The target is the type VII secretion system (Wss) protein ESAT-6 from Brachybacterium.

Target sequence: MKKGMNPEAVEQMGTTAETSGEDVNTIYTTVQGRVTDFDWTGEDRDKYVSEFEGTLGGLVQDVVTQLGEFAERAKKNAQQQREASS

Starting antibody Fv, numbered sequentially along each chain: VH: QVQLVQSGAEVKKPGASVKVSCKASGYHFTLRSIHWVRQAPGQGLEWMGTIKTYNGKTNYAQKFQGRVSMTRDTSTSTVYMELSSLRYEDTAVYYCARGGKRISSDDPDRVSEYLDYWGQGTLVTVSS VL: QSVLTQPASVSGSPGQSITISCTGTSSDVVRYSYVSWYQQHPGKAPKLMIYEDNRRPSGVSSRFSGSKSGNTASLTISGLQAEDEADYYCFSDIGSGYYVFGGGTKLTVL

The two are predicted to dock like this:
């Protein structure tokens, strides 16, 4: 017999997704700072920074966005479950 | 080549509102916060608030609560700061600056945030 | 009335070293938060000089250094040059995602 998830557990999943997105963003920003502030110069640095920003930055932005959307849907579903079960 | 380009100078009357824009380029807009800082003539820097660009959540200095609104448009990589019920003492240069939390270099359990790129500033003059 | 207190002005001669202090009015502010420092020339936007108490971003002269002891952060400028004449601000997290600048220090090189 399957049960629906209780609204508090669903809301907690949403909060966890939101905080996980913040953490991923913080990690990216940390590495970005290290890459851009590393003591090197010249054409090879510019290329490496550009590839880091273009490839990894785009992936991180997608992940953070999807986690934010998941978090919002989970919080909305939890509220709807509370209202339906009251 | 991170850039923050702000809208032009404005002259407003007391009681009006002003909306200043800050267009970002050269980085992934949603991965960095934007802070707003003002400076009245001959005065120091005053932090007004910050906005997380990925979700639009804001923190405002208590002095500006109820009068300031910060918003963003991810499709244009632009942040807006609106200040309402303007007074003569709101005459200032308004700056946007890029922030973002980072794990500190010397302690992985700590985070830091600092303002690494600044817009050119927008003069808002409140006069009759 | 700033949460971060800086001297209103400091001065030094070319080639000397000077130090600008930034002290929290509460014993917990500067002690447990990272401080960053900003230089501002007249009519220009501020520029980041020091972050995380003592780190320099790329492109900032090694003449600029930062330190912290207890509830006081310090910006030290060695080998003073005329172009160092500017206003200097400290900046810190004061808790719960809120931030503040110090009152600013005018550096005169003479």
């Amino acid at each position: 017999m399957k049960k629906g998830m209780n609204p508090e557990a669903v809301e907690q999943m949403g909060t966890t997704a939101e905080t996980s997105g913040e953490d991923v963003n913080t990690i990216y920003t940390t590495v970005q700072g290290r890459v851009t502030d590393f003591d090197w110069t010249g054409e090879d640095r510019d290329k490496y920074v550009s590839e880091f920003e273009g490839t990894l930055g785009g992936l991180v932005q997608d992940v953070v966005t999807q986690l934010g959307e998941f978090a919002e849907r989970a919080k909305k579903n939890a509220q709807q479950q509370r209202e339906a079960s009251s | 080549q991170v850039q923050l380009v702000q809208s032009g100078a404005e002259v407003k009357k007391p009681g009006a509102s002003v909306k200043v824009s800050c267009k970002a380029s050269g980085y992934h807009f949603t991965l960095r916060s934007i802070h707003w800082v003002r400076q009245a003539p001959g005065q120091g820097l005053e932090w007004m608030g910050t906005i997380k660009t990925y979700n639009g959540k804001t923190n405002y200095a208590q002095k500006f609560q109820g009068r300031v609104s910060m918003t963003r448009d991810t499709s244009t990589s632009t942040v807006y700061m609106e200040l309402s019920s303007l007074r003569y003492e709101d005459t200032a240069v308004y700056y946007c600056a890029r922030g973002g939390k980072r794990i500190s270099s010397d302690d992985p359990d700590r985070v830091s945030e600092y303002l690494d790129y600044w817009g050119q500033g927008t003069l808002v003059t409140v006069s009759s | 009335q700033s949460v971060l207190t800086q001297p209103a002005s400091v001065s030094g001669s070319p080639g000397q070293s000077i130090t600008i202090s930034c002290t929290g009015t509460s014993s917990d502010v500067v002690r447990y938060s990272y401080v960053s420092w900003y230089q501002q020339h007249p009519g220009k936007a501020p520029k980041l000089m020091i972050y995380e108490d003592n780190r320099r971003p790329s492109g900032v002269s090694s003449r600029f250094s930062g330190s912290k002891s207890g509830n006081t952060a310090s910006l030290t400028i060695s080998g003073l040059q005329a172009e160092d004449e500017a206003d200097y601000y400290c900046f810190s997290d004061i808790g719960s995602g809120y931030y503040v600048f110090g009152g600013g220090t005018k550096l005169t090189v003479l």

Every structure and every effect on binding described here came from a prediction model, and none was measured.

## Mutant 1: heavy Leu31

Given heavy Leu31→Val, the model expected diminished binding. This CDR-H1 leucine had rested against the target's Asn25, Tyr28, Val60, Gln61 and Val64, a largely nonpolar patch between helices. With valine, the antibody could not be placed reliably. Valine is shorter and branches next to the backbone, so it probably could not fill the same space. The starting antibody remained the working design.

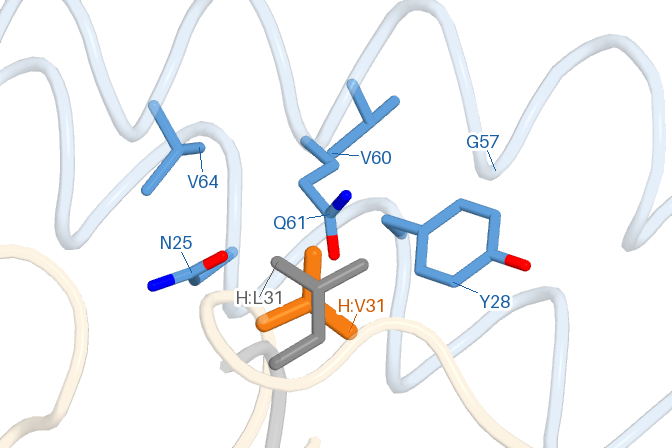
Heavy Leu31→Val beside target Asn25, Tyr28, Val60, Gln61 and Val64, with the old side chain in gray, the new one in orange and target residues in blue. These views use one predicted model apiece and draw its polar contacts as dashes; the text follows the consensus of the predictions, so the two can differ.

## Mutant 2: heavy His28

The short version for heavy His28→Arg: likely better binding. The CDR-H1 histidine had hydrogen-bonded to the backbone of target Glu53 and lain against target Gly57. Arginine preserved that arrangement and also bonded to the backbone of target Gly54. Glycines leave a helix's main chain exposed, which plausibly suited a long side chain tipped with hydrogen-bond donors. This mutant became the working design.

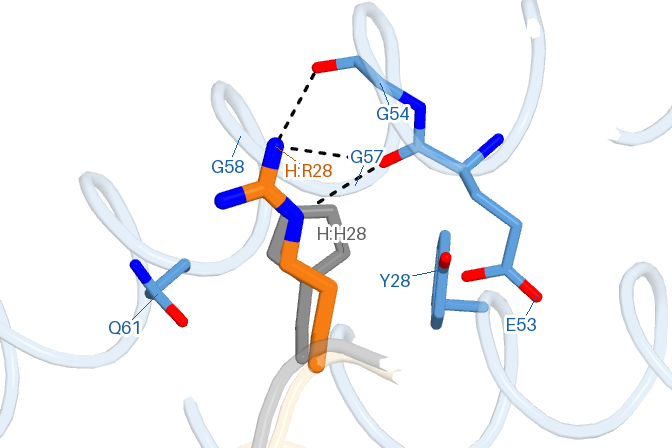
Heavy His28→Arg with target Glu53, Gly54 and Gly57.

## Mutant 3: heavy Leu31, Gly100 and Ile103

The mutant combining heavy Leu31→Phe, Gly100→Ser and Ile103→Leu was predicted to perform worse against the target than the working design. Phenylalanine still met target Tyr28, Val60 and Gln61 and reached Gly57, but it gave up the leucine's packing on target Asn25 and Val64 and its backbone hydrogen bonds to Asn25 and Thr29.

In CDR-H3, Gly100 had only grazed target Thr29, and serine made no lasting contact. Leu103 kept the backbone bond to target Thr30 while its packing shifted to Thr26. An ill-fitting ring at heavy 31 seemed a reasonable suspect, but the mutations could not be judged separately, and none was kept.

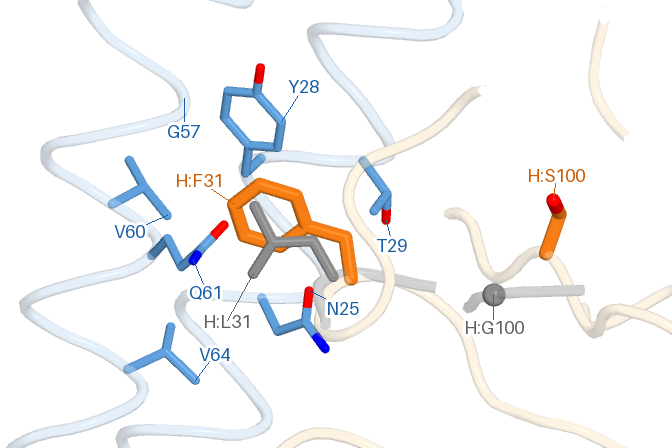
Heavy Leu31→Phe and Gly100→Ser near target Asn25, Tyr28, Thr29, Val60 and Val64.

## Mutant 4: heavy Tyr54

With heavy Tyr54→Lys applied, binding was presumably much reduced. The CDR-H2 tyrosine had hydrogen-bonded to target Glu22 and packed against both that residue and Val64. Lysine might have paired with the glutamate, yet no dependable complex emerged. Perhaps a charge was unwelcome against the nonpolar valine, especially with heavy Lys52 close by. Tyrosine stayed.

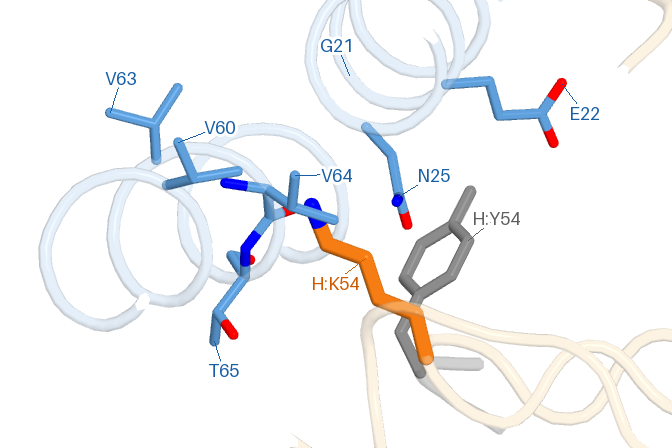
Heavy Tyr54→Lys laid onto the earlier design's pose, near target Glu22 and Val64.

## Mutant 5: heavy Leu31

Given heavy Leu31→Val, now alongside heavy Arg28, the model expected sharply diminished binding. Here the leucine had combined its packing around target Tyr28, Val60 and Val64 with backbone hydrogen bonds to target Asn25 and Thr29. Valine again left the binding mode uncertain. Arg28 evidently could not compensate for the shorter side chain, and the leucine was retained.

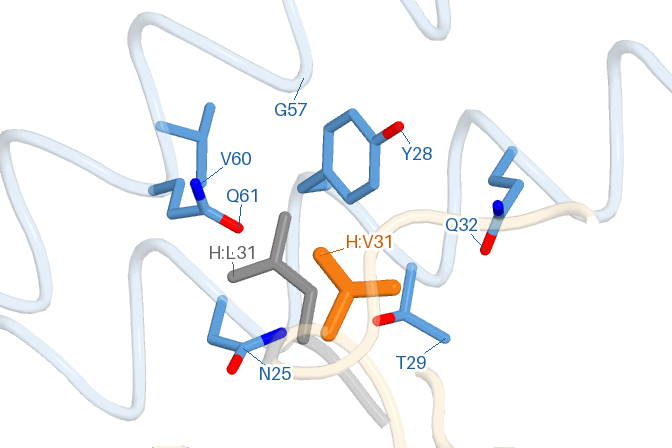
Heavy Leu31→Val laid onto the earlier design's pose, beside target Asn25, Tyr28, Thr29 and Val60.

## Mutant 6: heavy Thr30 and Gly100, light Pro57

The short version for heavy Thr30→Leu and Gly100→Leu with light Pro57→Arg: likely better binding. Heavy Leu30 exchanged the threonine's hydrogen bond to target Gln61 for packing against the same residue. Heavy Leu100 settled onto target Thr29, which the glycine had scarcely reached. Light position 57, in CDR-L2, made no persistent target contact as either proline or arginine.

Nearby, heavy Lys101 gained a backbone bond to target Thr29, and heavy Arg102 moved against target Gly33 and close to Arg34, while heavy Tyr54 lost its bond to target Glu22. Extra buried nonpolar surface could explain the gain, although no single mutation could claim it. All three entered the working design.

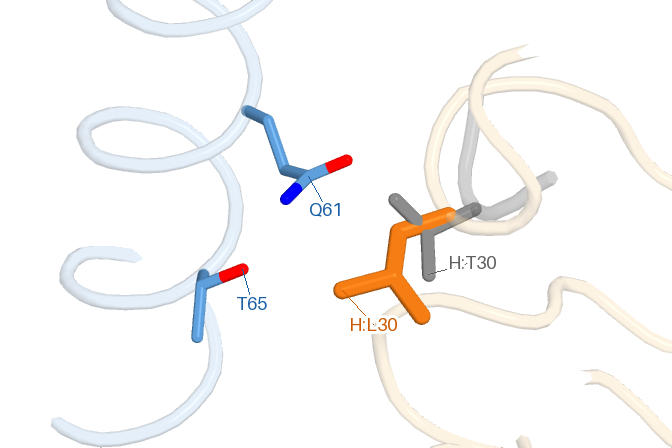
Heavy Thr30→Leu with target Gln61 and Thr65.

## Mutant 7: heavy Arg28, Leu30 and Leu31

The mutant carrying heavy Arg28→Lys, Leu30→Arg and Leu31→Asn was predicted to perform far worse than the working design. These CDR-H1 positions had supplied the hydrogen bonds to the target backbone at Glu53 and Gly54, the packing on target Gln61, and the cover over target Tyr28, Val60 and Val64. The model found no trustworthy placement for the mutant. Putting a polar amide on that nonpolar patch was probably costly, though the other mutations may have contributed. The set was discarded.

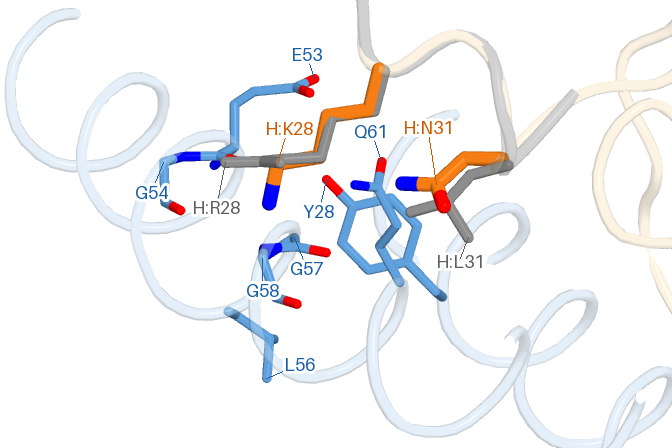
Heavy Leu31→Asn and Arg28→Lys laid onto the earlier design's pose, near target Tyr28, Glu53, Gly54 and Gly57.

## Mutant 8: heavy Arg32 and Arg102, light Tyr51

With heavy Arg32→Tyr, heavy Arg102→Lys and light Tyr51→Glu applied, binding was presumably maintained. Heavy Tyr32 kept the arginine's hydrogen bond to target Gln32 and added packing on Thr29. Heavy Arg102 had lain on target Thr30 and Gly33 and formed a salt bridge with Asp37, at the price of sitting near the positive Arg34. Lysine merely brushed target Thr26 and Thr30.

In the light framework, Glu51 lost the tyrosine's hydrogen bond to target Asp37. Either the Asp37 contacts mattered little or gains elsewhere offset their loss. The working design was unchanged.

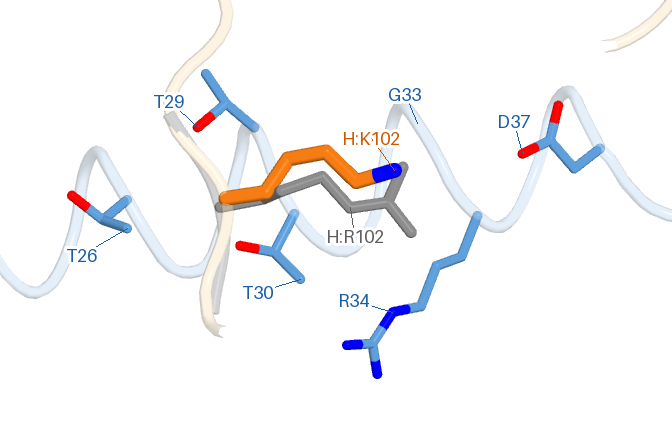
Heavy Arg102→Lys with target Thr26, Thr30, Gly33, Arg34 and Asp37.

## Mutant 9: heavy Leu31, Leu100 and Arg102

Given heavy Leu31→Pro, Leu100→Glu and Arg102→Pro, the model expected greatly diminished binding. The original residues had covered the target's Tyr28 and Val60 patch, Thr29, and the stretch from Thr30 to Asp37, respectively. No convincing complex was obtained without them. Proline removes a backbone hydrogen-bond donor and restricts loop shape, while glutamate brought a charge where leucine had packed. Any of these could have been responsible, and none was carried forward.

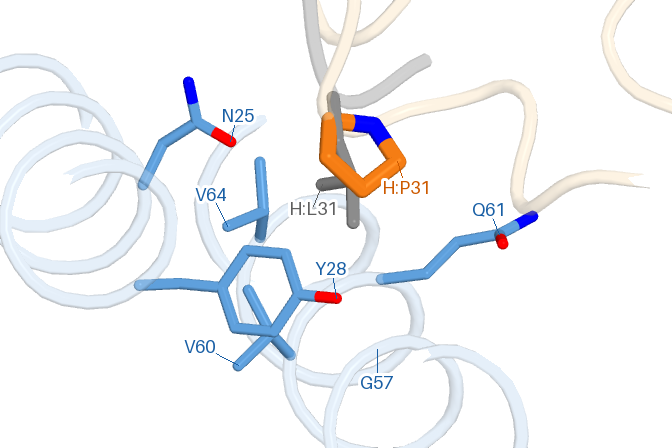
Heavy Leu31→Pro beside target Asn25, Tyr28, Val60, Gln61 and Val64.

## Mutant 10: heavy Arg102

The short version for heavy Arg102→Tyr: likely better binding. Tyrosine kept the packing on target Thr30 but gave up the contact with Gly33 and the salt bridge to Asp37. It also removed the positive charge beside target Arg34.

Around it, heavy Lys101 came to rest on target Thr26, heavy Ile103 shifted its packing from target Thr30 to Ile27, and heavy Tyr54 regained its bond to target Glu22. Relief of charge repulsion and a better-seated CDR-H3 may together have outweighed the lost salt bridge. Tyr102 joined the working design.

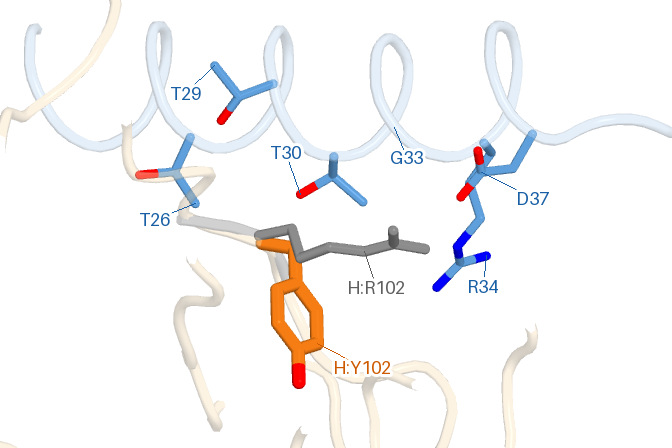
Heavy Arg102→Tyr with target Thr30, Gly33, Arg34 and Asp37.

## Mutant 11: light Tyr51

Against the target, the light Tyr51→Trp mutant was predicted to perform on par with the working design. Like tyrosine, tryptophan packed on target Asp37 and hydrogen-bonded to it, and the larger ring also reached target Gly33. However, light Ser58 lost its backbone bond to Asp37, and heavy Lys101 and Val111 came away from target Thr26. The gains and losses apparently cancelled, so tyrosine stayed.

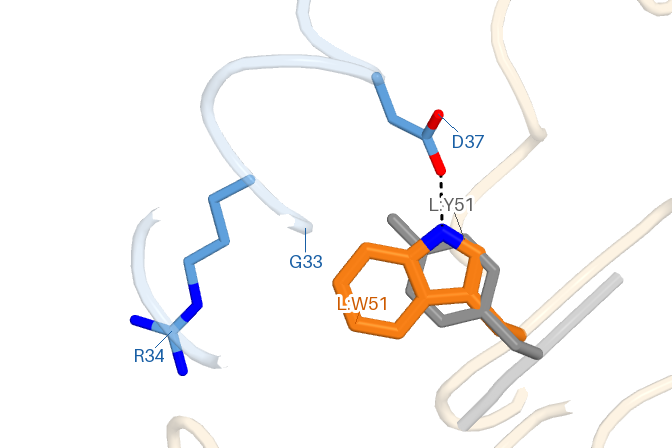
Light Tyr51→Trp with target Gly33, Arg34 and Asp37.

## Mutant 12: heavy Tyr54

With heavy Tyr54→Met applied, binding was presumably maintained. Methionine lost the tyrosine's hydrogen bond and packing at target Glu22 but still lay against target Val64. Taken with the lysine mutant, this suggested that uncharged bulk against Val64 mattered more than the bond to Glu22. With no predicted advantage, methionine was not adopted.

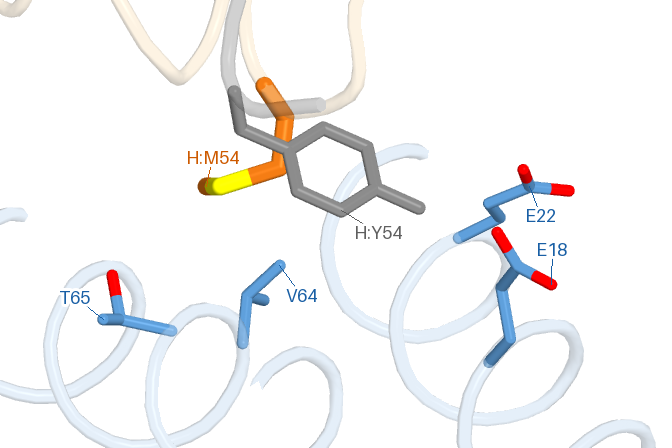
Heavy Tyr54→Met with target Glu22 and Val64.

## Mutant 13: heavy Leu100

Given heavy Leu100→Asn, the model expected diminished binding. Asparagine replaced the leucine's packing on target Thr29 with a hydrogen bond to that residue's backbone, and heavy Lys101 lost touch with target Thr26. The two side chains are similar in size, so nonpolar contact was probably worth more here than a hydrogen bond made in competition with water. Leu100 was kept, and the result hinted that it had helped in mutant 6.

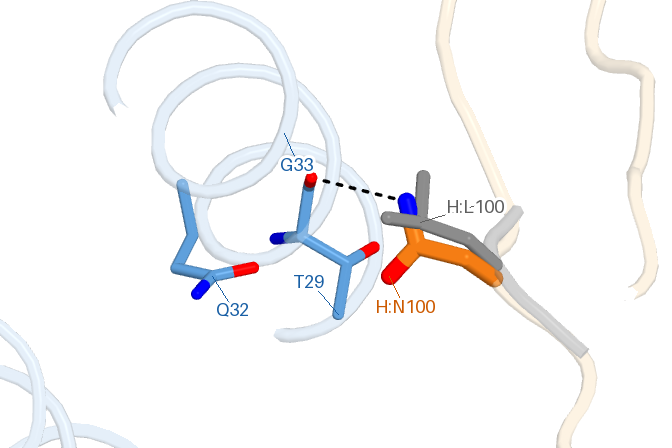
Heavy Leu100→Asn with target Thr29, Gln32 and Gly33.

## Mutant 14: heavy Arg28, Arg32 and Lys101

The short version for heavy Arg28→His, Arg32→Tyr and Lys101→Pro: likely worse binding. Histidine matched the arginine's contacts with target Glu53, Gly54 and Gly57, and extended to Gly58 and Gln61. Heavy Tyr32 again held the bond to target Gln32 while packing on Thr29. Heavy Pro101 retained the backbone bond to target Thr29 and moved its packing there from Thr26.

These local contacts did not explain the decline. In CDR-H2, though, heavy Lys52 lost its salt bridge to target Glu22 and heavy Tyr54 left target Val64. Undoing the favorable Arg28 may also have counted, but the causes could not be separated. The working design stood.

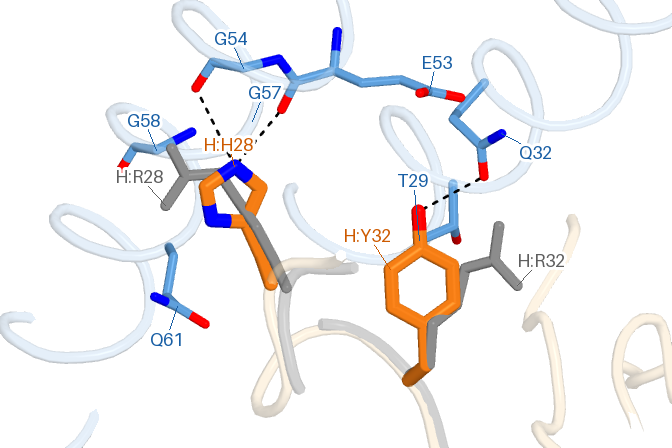
Heavy Arg28→His and Arg32→Tyr with target Thr29, Gln32, Glu53, Gly54 and Gly57.

## Mutant 15: heavy Arg32

Against the target, the heavy Arg32→Glu mutant was predicted to perform far worse than the working design. Glutamate still hydrogen-bonded to target Gln32, so that contact did not account for the drop. Elsewhere, heavy Arg28 lost its bonds to the target backbone at Glu53 and Gly54, and heavy Tyr54 lost its bond to target Glu22. Since neutral tyrosine had been tolerated in mutant 8, the trouble was probably the added negative charge facing an acidic target. Arg32 stayed.

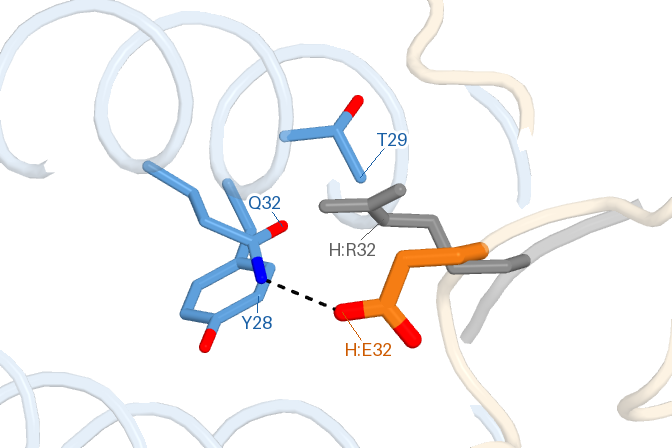
Heavy Arg32→Glu with target Tyr28, Thr29 and Gln32.

## The final design

The best design overall was mutant 10, carrying heavy His28→Arg, Thr30→Leu, Gly100→Leu and Arg102→Tyr, plus light Pro57→Arg. It was predicted to bind far better than the starting antibody, with a confidently modelled interface.

Final sequence: VH: QVQLVQSGAEVKKPGASVKVSCKASGYRFLLRSIHWVRQAPGQGLEWMGTIKTYNGKTNYAQKFQGRVSMTRDTSTSTVYMELSSLRYEDTAVYYCARGLKYISSDDPDRVSEYLDYWGQGTLVTVSS VL: QSVLTQPASVSGSPGQSITISCTGTSSDVVRYSYVSWYQQHPGKAPKLMIYEDNRRRSGVSSRFSGSKSGNTASLTISGLQAEDEADYYCFSDIGSGYYVFGGGTKLTVL

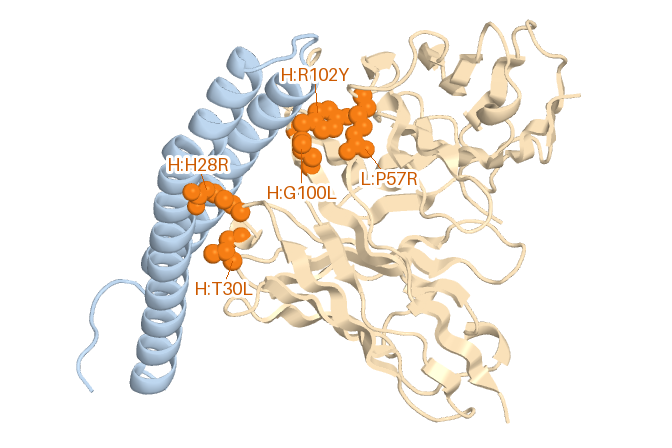
The final complex, with the target in pale blue, the antibody in pale orange and side chains that differ from the start as orange spheres.

## What the predictions favored

The heavy chain carried most of the modelled interface. The predictions favored leucine at heavy 31, on the target patch around Tyr28 and Val60, and every mutant that replaced it fared worse. They also favored arginine at heavy 28 for the exposed target backbone at Glu53 and Gly54, leucine at heavy 100 against target Thr29, and tyrosine at heavy 102 against target Thr30. Leucine at heavy 30 suited target Gln61, though it was never tested alone.

Heavy 54 appeared to need uncharged bulk against target Val64, either tyrosine or methionine, while heavy Lys52 and Lys57 paired with target Glu22 and Glu18. Heavy 32 took arginine or, in combination, tyrosine beside target Gln32. Light 51, next to target Asp37, seemed permissive.

The predictions argued against shortening heavy 31, putting lysine at heavy 54 or glutamate at heavy 32, and trading the packing at heavy 100 for a polar contact. A positive charge at heavy 102, beside target Arg34, also seemed best avoided, even when it offered a salt bridge.